The target is a META domain-containing protein from Brevibacterium.

Target sequence: MESSQQPTTQEPRSIVGTWGSDEKSHPYLTFSADGRVEGTDGCNGIFTSYEQTNDGAELEPYISTRRACVGIDPWLKDVTRVAMNGDELVAYSGSDRLGVLKREGDTPGPVHS

Starting nanobody, numbered sequentially along the chain: QVQLQESGGGLEQPGGSLRLSCATSGVTFPVYASGWYRQAPGKQRELVATFFISGRTDYADFVEGRFTISRDNAKNTVYLQMNGLRPEDTAVYYCHAIYIDVSIKKVYEYWGQGTQVTVSS

The two are predicted to dock like this:
Amino acid sequence: MESSQQPTTQEPRSIVGTWGSDEKSHPYLTFSADGRVEGTDGCNGIFTSYEQTNDGAELEPYISTRRACVGIDPWLKDVTRVAMNGDELVAYSGSDRLGVLKREGDTPGPVHS
Amino acid sequence: QVQLQESGGGLEQPGGSLRLSCATSGVTFPVYASGWYRQAPGKQRELVATFFISGRTDYADFVEGRFTISRDNAKNTVYLQMNGLRPEDTAVYYCHAIYIDVSIKKVYEYWGQGTQVTVSS
Repeated sequence: MESSQQPTTQEPRSIVGTWGSDEKSHPYLTFSADGRVEGTDGCNGIFTSYEQTNDGAELEPYISTRRACVGIDPWLKDVTRVAMNGDELVAYSGSDRLGVLKREGDTPGPVHS
Repeated sequence: QVQLQESGGGLEQPGGSLRLSCATSGVTFPVYASGWYRQAPGKQRELVATFFISGRTDYADFVEGRFTISRDNAKNTVYLQMNGLRPEDTAVYYCHAIYIDVSIKKVYEYWGQGTQVTVSS
């Protein structure tokens, strides 16, 4: 009920856009409006689709790239769901809390050509 | 029937250069990641470089700035420019691509048949 208050008629707290960390490896997830997720855990890619939930998204099983990384903690690895909390996106693997990403933009990540 | 076709492999001298190409056919959709793996005799296949749809590029540590991955969307082709070649770069290089089918919520990966790169010792 309280969460229905709309400061400035702020657009719904959409999952769509890019959420990342300012770590050197820059893990991120980009949620597209068409239901795709792409990103990286800082070491290997994360590519799948998602189902929107009340407060975030559940990720379908995904394929990743496969390299070994030295000096990178790929804490976002095995993420299965995320939950929005303001400008933070809390990532989970099942019931395990993995960490937090910050909103970097409301649009999908840069489209390269 | 997505198909990946590599080209550009061959024999080169240490310090030389090669440009690998991977043309993608049979797609009606953008790939979400393109990349190159390599496999030397008796070794496991290992990632060389990835080009993400976002424009990010990642390289294995052994690349050490010598290789550059790029993509030409108009040609549906990903490239690996290989400079400063060393004998240990000798391997079969495989193109790799990832596709997300949102309509059935499935993710797929595709592999090329491989192209041989040989760097004389």

Nothing here has been made or assayed, so all structures and effects on binding are predictions.

The first round is Phe51Leu + Ile100Lys. The nanobody's Phe51, in CDR2, has no steady target contact, while Ile100, in CDR3, lies against target Arg36, Phe47 and Thr48 and hydrogen-bonds to Arg36 through its backbone. Predicted affinity decreases sharply, and no reliable pose emerges. Lysine may be repelled by Arg36, though Leu51 could also disturb the fold.

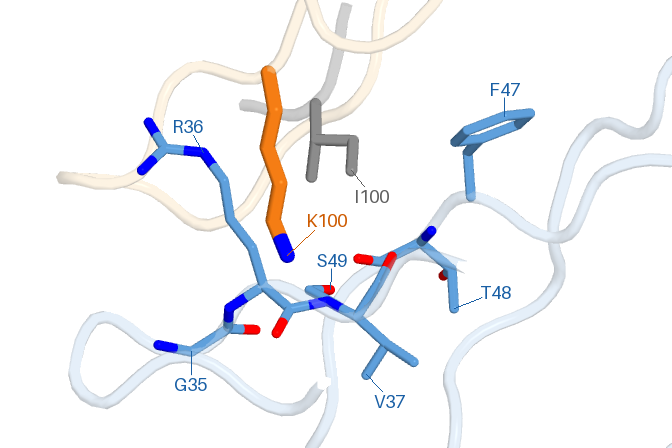
Ile100Lys overlaid on the parent pose near target Arg36, Phe47 and Thr48, with the old side chain gray, the new one orange and target residues blue. These views use one predicted model apiece and draw its polar contacts as dashes; the description keeps to bonds found in a majority of the models.

Ile53Arg changes a CDR2 residue that rests on target Glu38. The variant is predicted to bind far worse, and the model cannot place it with confidence. Arginine could pair with Glu38, but target Arg36 is also close, and this setting may not accommodate the charge.

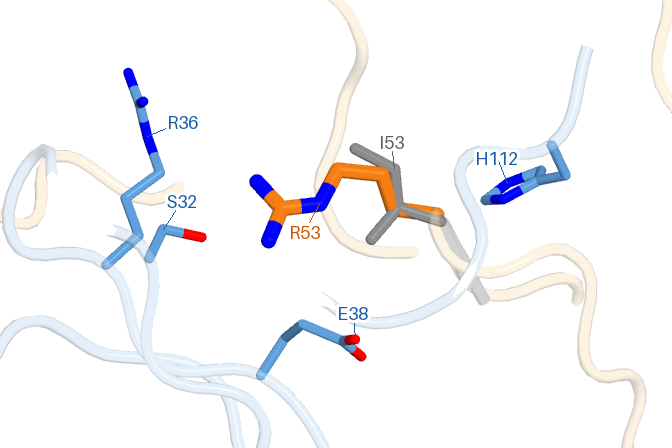
Ile53Arg overlaid on the parent pose beside target Arg36 and Glu38.

Next comes Gly55Glu + Arg56Gly, in CDR2. Gly55 grazes target Pro110; Arg56 touches Thr40 and hydrogen-bonds to the backbone of Ser25 and His26. Predicted affinity is lower. Glu55 reaches target Tyr28, but Gly56 holds nothing, and the nanobody's Phe52 leaves Thr40. The lost contacts probably outweigh the gains, which include a salt bridge from nanobody Asp58 to target Arg67.

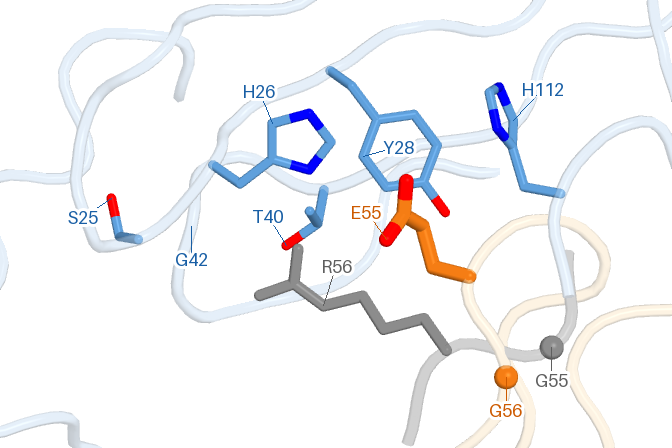
Gly55Glu + Arg56Gly near target Ser25, His26, Tyr28 and Thr40.

Ala33Gly + Arg56Leu alters the same arginine along with a CDR1 alanine that sits on target Phe47. This design is less likely to bind, by the model. Gly33 hardly reaches Phe47, and Leu56 shifts to target Pro108 and Gly109. Thinner cover over Phe47 and the missing hydrogen bonds could each contribute.

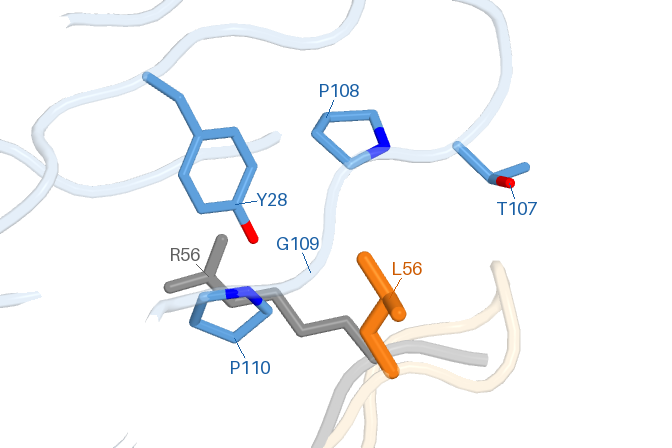
Arg56Leu near target Pro108, Gly109 and Pro110, with the parent overlaid on the new pose.

In Tyr32Arg + Phe51Pro, the CDR1 tyrosine spans target Arg36, Glu38 and Phe47, while Phe51 has no lasting partner. Predicted affinity falls steeply, leaving no trustworthy pose. Arginine would bring like charge toward Arg36, and proline may distort the strand leading into the CDR2 loop.

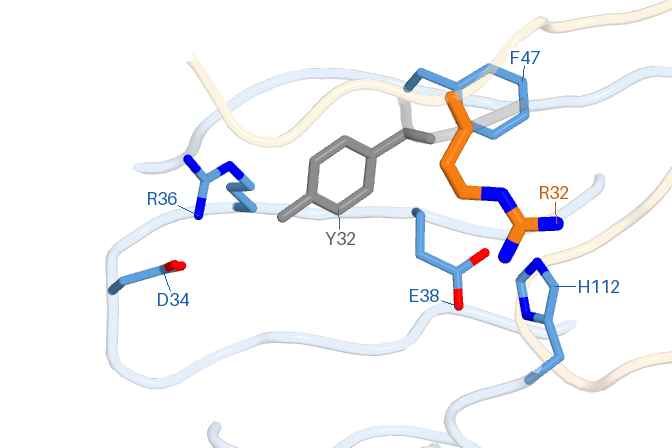
Tyr32Arg overlaid on the parent pose near target Arg36, Glu38 and Phe47.

Ser54Gly + Ile100Val trims the CDR2 serine that hydrogen-bonds to target Tyr28 and the isoleucine lying across Arg36, Phe47 and Thr48. The pair is predicted to bind worse. Gly54 makes no stable contact, and Val100 keeps Phe47 and Thr48 but lets go of Arg36. Both losses plausibly matter.

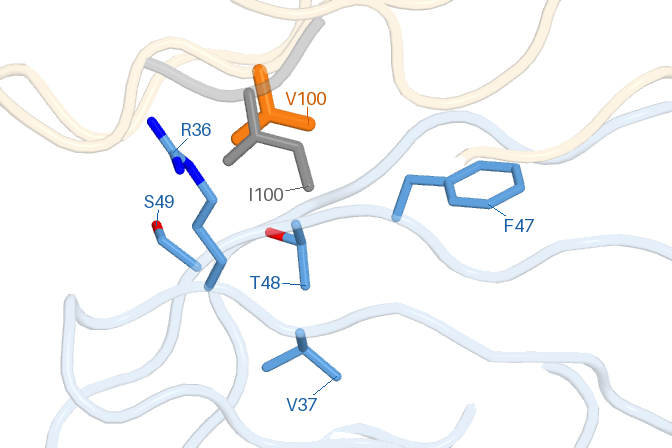
Ile100Val beside target Arg36, Phe47 and Thr48.

The next round is Phe52Tyr + Lys105Thr. Phe52, in CDR2, nestles against target Thr40, Gly45 and Phe47; Lys105, in CDR3, forms a salt bridge with Glu51 and touches Glu60. Predicted affinity is much lower, with no dependable pose. The added hydroxyl may crowd a snug site, and threonine cannot keep the salt bridge.

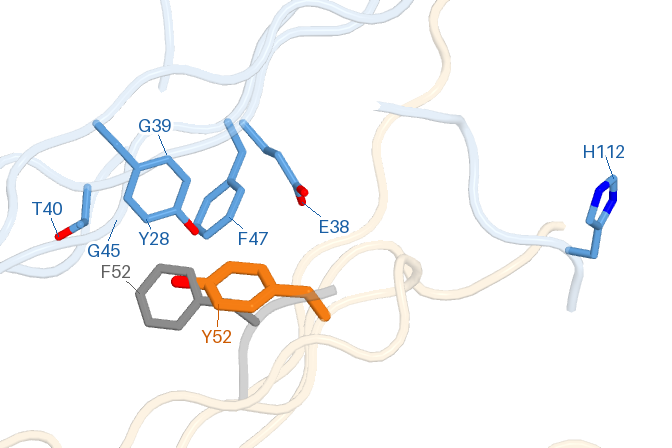
Phe52Tyr among target Thr40, Gly45 and Phe47.

Ile53Phe + Ile100Trp puts aromatics in place of the isoleucines that meet target Glu38 and the Arg36 patch, respectively. Predicted affinity is essentially unchanged, so the parent sequence stays. Phe53 adds a backbone hydrogen bond to Glu38, and Trp100 spreads over target Asp34, Gly35, Arg36 and Ser49. The nanobody's Ser54 and Arg56 lose their hydrogen bonds, which may cancel the gains.

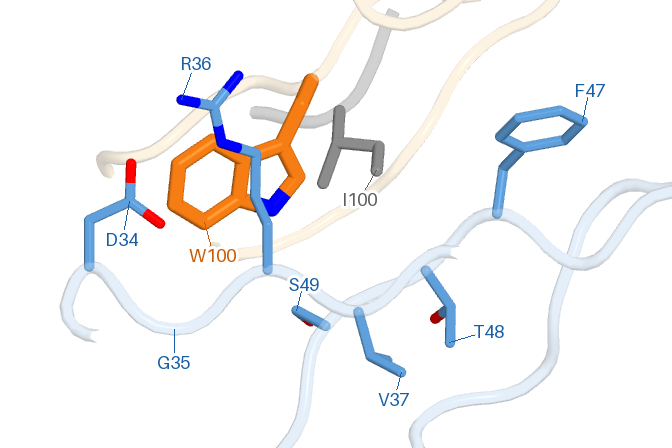
Ile100Trp near target Asp34, Gly35, Arg36 and Ser49.

Asp58Ser + Val107Met changes a CDR2 aspartate that only brushes target Thr40, Cys43 and Arg67, and a CDR3 valine set against Phe47 and Ile63. The design is far less likely to bind, by the model, and its pose is unresolved. Methionine may be too long for that hydrophobic spot, or the negative charge near Arg67 may be missed.

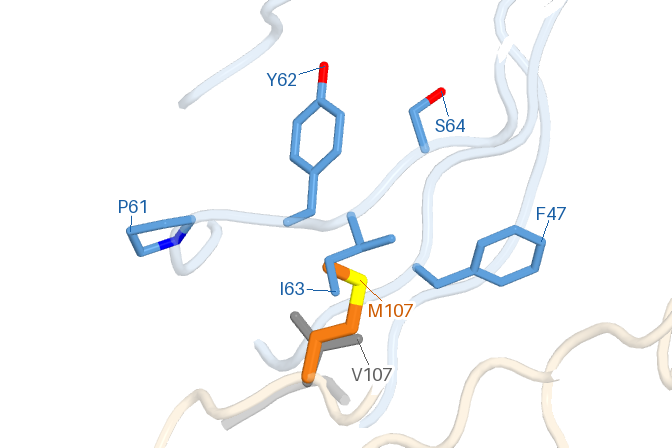
Val107Met overlaid on the parent pose near target Phe47 and Ile63.

Arg56Trp, on its own, replaces the side chain that reaches target Ser25, His26 and Thr40. Predicted affinity increases, and this becomes the parent sequence. Trp56 lies against target Tyr28, Gly109 and Pro110, while the nanobody's Ile53 and Ser54 gain backbone hydrogen bonds to Glu38 and its Tyr32 withdraws. The broad ring seems to suit this aromatic and proline surface and may reseat CDR2.

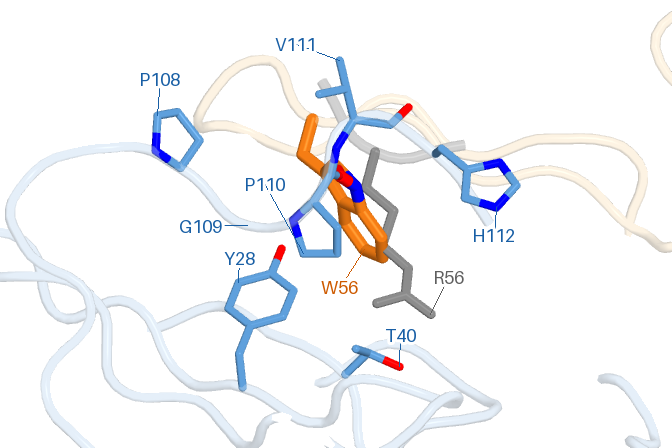
Arg56Trp near target Tyr28, Gly109 and Pro110.

Then comes Ser54Gly + Asp58Ser. Ser54 now hydrogen-bonds to target Glu38 and touches Pro108, and Asp58 forms a salt bridge with Arg67. The variant is predicted to bind much worse and has no convincing pose. Removing two polar anchors from CDR2 at once is a likely cause.

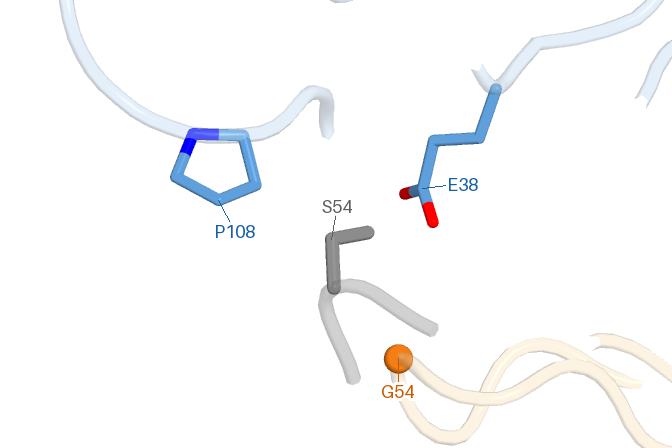
Ser54Gly near target Glu38 and Pro108.

In Tyr32Leu + Ile53Arg, Tyr32 starts without a steady contact, while Ile53 touches target Arg36 and bonds to Glu38 through its backbone. Predicted affinity is higher, and both replacements are carried forward. Leu32 settles on Glu38 and Phe47, Arg53 forms a salt bridge with Glu38 despite nearby Arg36, and the nanobody's framework Asp61 pairs with target Arg67. Since Ile53Arg alone was strongly disfavored in the starting design, Leu32, Trp56 or both probably let it fit.

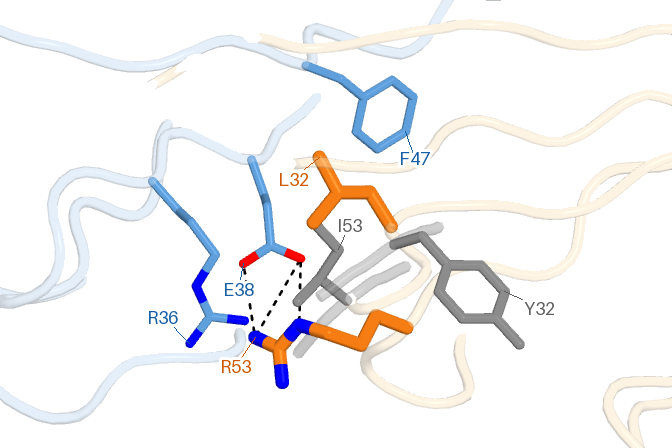
Tyr32Leu + Ile53Arg beside target Arg36, Glu38 and Phe47.

Trp56Arg restores the original residue where the tryptophan, in this parent, has no consistent target contact. Predicted affinity drops greatly. Arg56 finds no partner either, while nanobody Leu32 loses target Glu38 and Asp61 loses Arg67. Direct contacts at position 56 do not explain this; tryptophan may support the loop's shape, or a second arginine near Arg53 may be unfavorable.

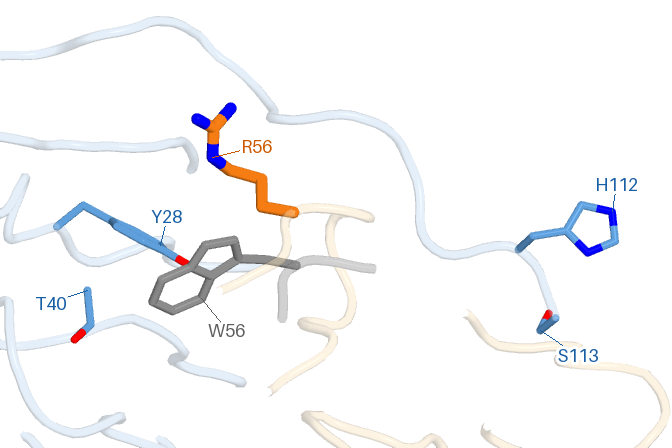
Trp56Arg near target Tyr28, Thr40 and His112.

Pro30Ile + Ile100Tyr changes a CDR1 proline with no regular partner and an isoleucine that now touches only target Arg36. This design is predicted to bind better and becomes the parent sequence. Ile30 just skims Asp34 and Arg36, whereas Tyr100 lies along Arg36 and hydrogen-bonds to the backbone of both. Tyrosine's ring and hydroxyl offer a ready explanation, though neither replacement is tried alone.

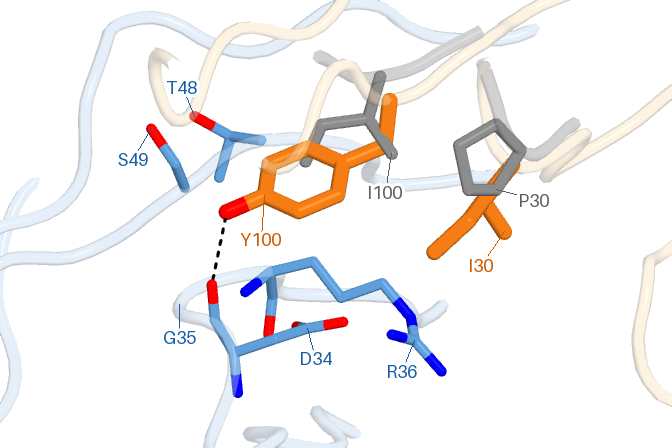
Pro30Ile + Ile100Tyr near target Asp34, Gly35 and Arg36.

Ile30Leu + Tyr100Gly revisits those positions, one lightly touching target Asp34 and Arg36, the other bonded to both. Predicted affinity is far lower. Leu30 leans on Arg36, but Gly100 makes no lasting contact. The loss of the tyrosine's packing and hydrogen bonds probably dominates, and glycine may also loosen CDR3.

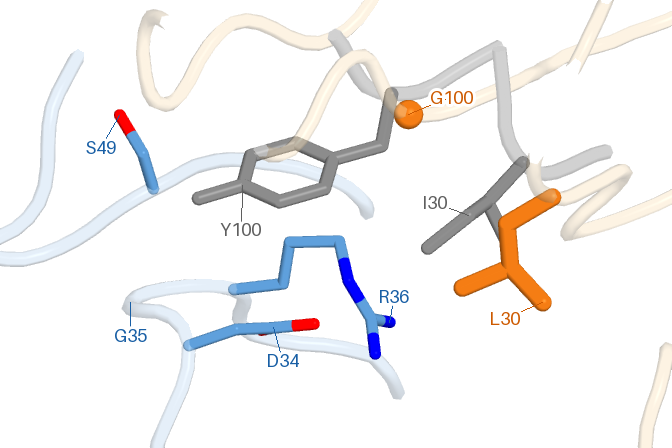
Ile30Leu + Tyr100Gly near target Asp34, Gly35 and Arg36.

In Ser54His + Asp58Tyr, the serine rests on target Pro110 and the aspartate forms a salt bridge with Arg67. The variant is much less likely to bind, by the model, and cannot be placed reliably. Tyrosine gives up the charge pair, and either larger side chain may crowd the interface.

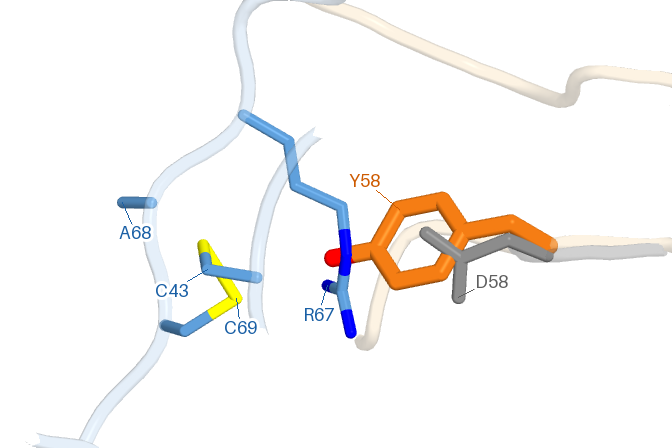
Asp58Tyr overlaid on the parent pose near target Cys43 and Arg67.

The best design carries Pro30Ile + Tyr32Leu + Ile53Arg + Arg56Trp + Ile100Tyr. It is predicted to bind far better than the start, with a confidently modelled interface.

Final sequence: QVQLQESGGGLEQPGGSLRLSCATSGVTFIVLASGWYRQAPGKQRELVATFFRSGWTDYADFVEGRFTISRDNAKNTVYLQMNGLRPEDTAVYYCHAIYYDVSIKKVYEYWGQGTQVTVSS

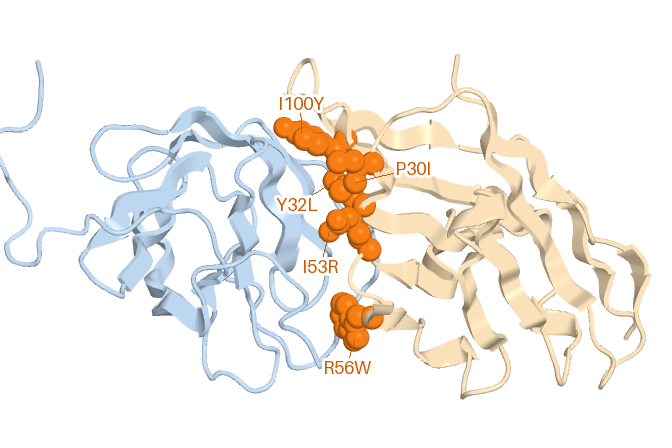
The whole final complex, with the target pale blue, the nanobody pale orange and side chains that differ from the start as orange spheres.

The predictions favor hydrophobic cover for target Phe47, supplied by the nanobody's Leu32, Ala33, Phe52, Ile98 and Val107, with the last two also meeting target Ile63. The target's Arg66 and Arg67 suit acidic partners, Glu109 for the first and Asp58 and Asp61 for the second, backed by main-chain hydrogen bonds involving nanobody Tyr37 and Tyr59. At binder position 100 the model favors a large side chain that can lie along target Arg36, best of all a tyrosine that also bonds to the backbone there. Tryptophan is preferred at position 56, where it ends up against target His112, and arginine at 53 suits target Glu38, but has only done so alongside Leu32 and Trp56.

The predictions argue against returning position 56 to arginine. They also disfavor designs with a small or basic residue at 100, a replacement of Ser54 or Asp58, or changes to Ala33, Phe51, Phe52 or Val107, although these all come in pairs and their individual costs remain uncertain.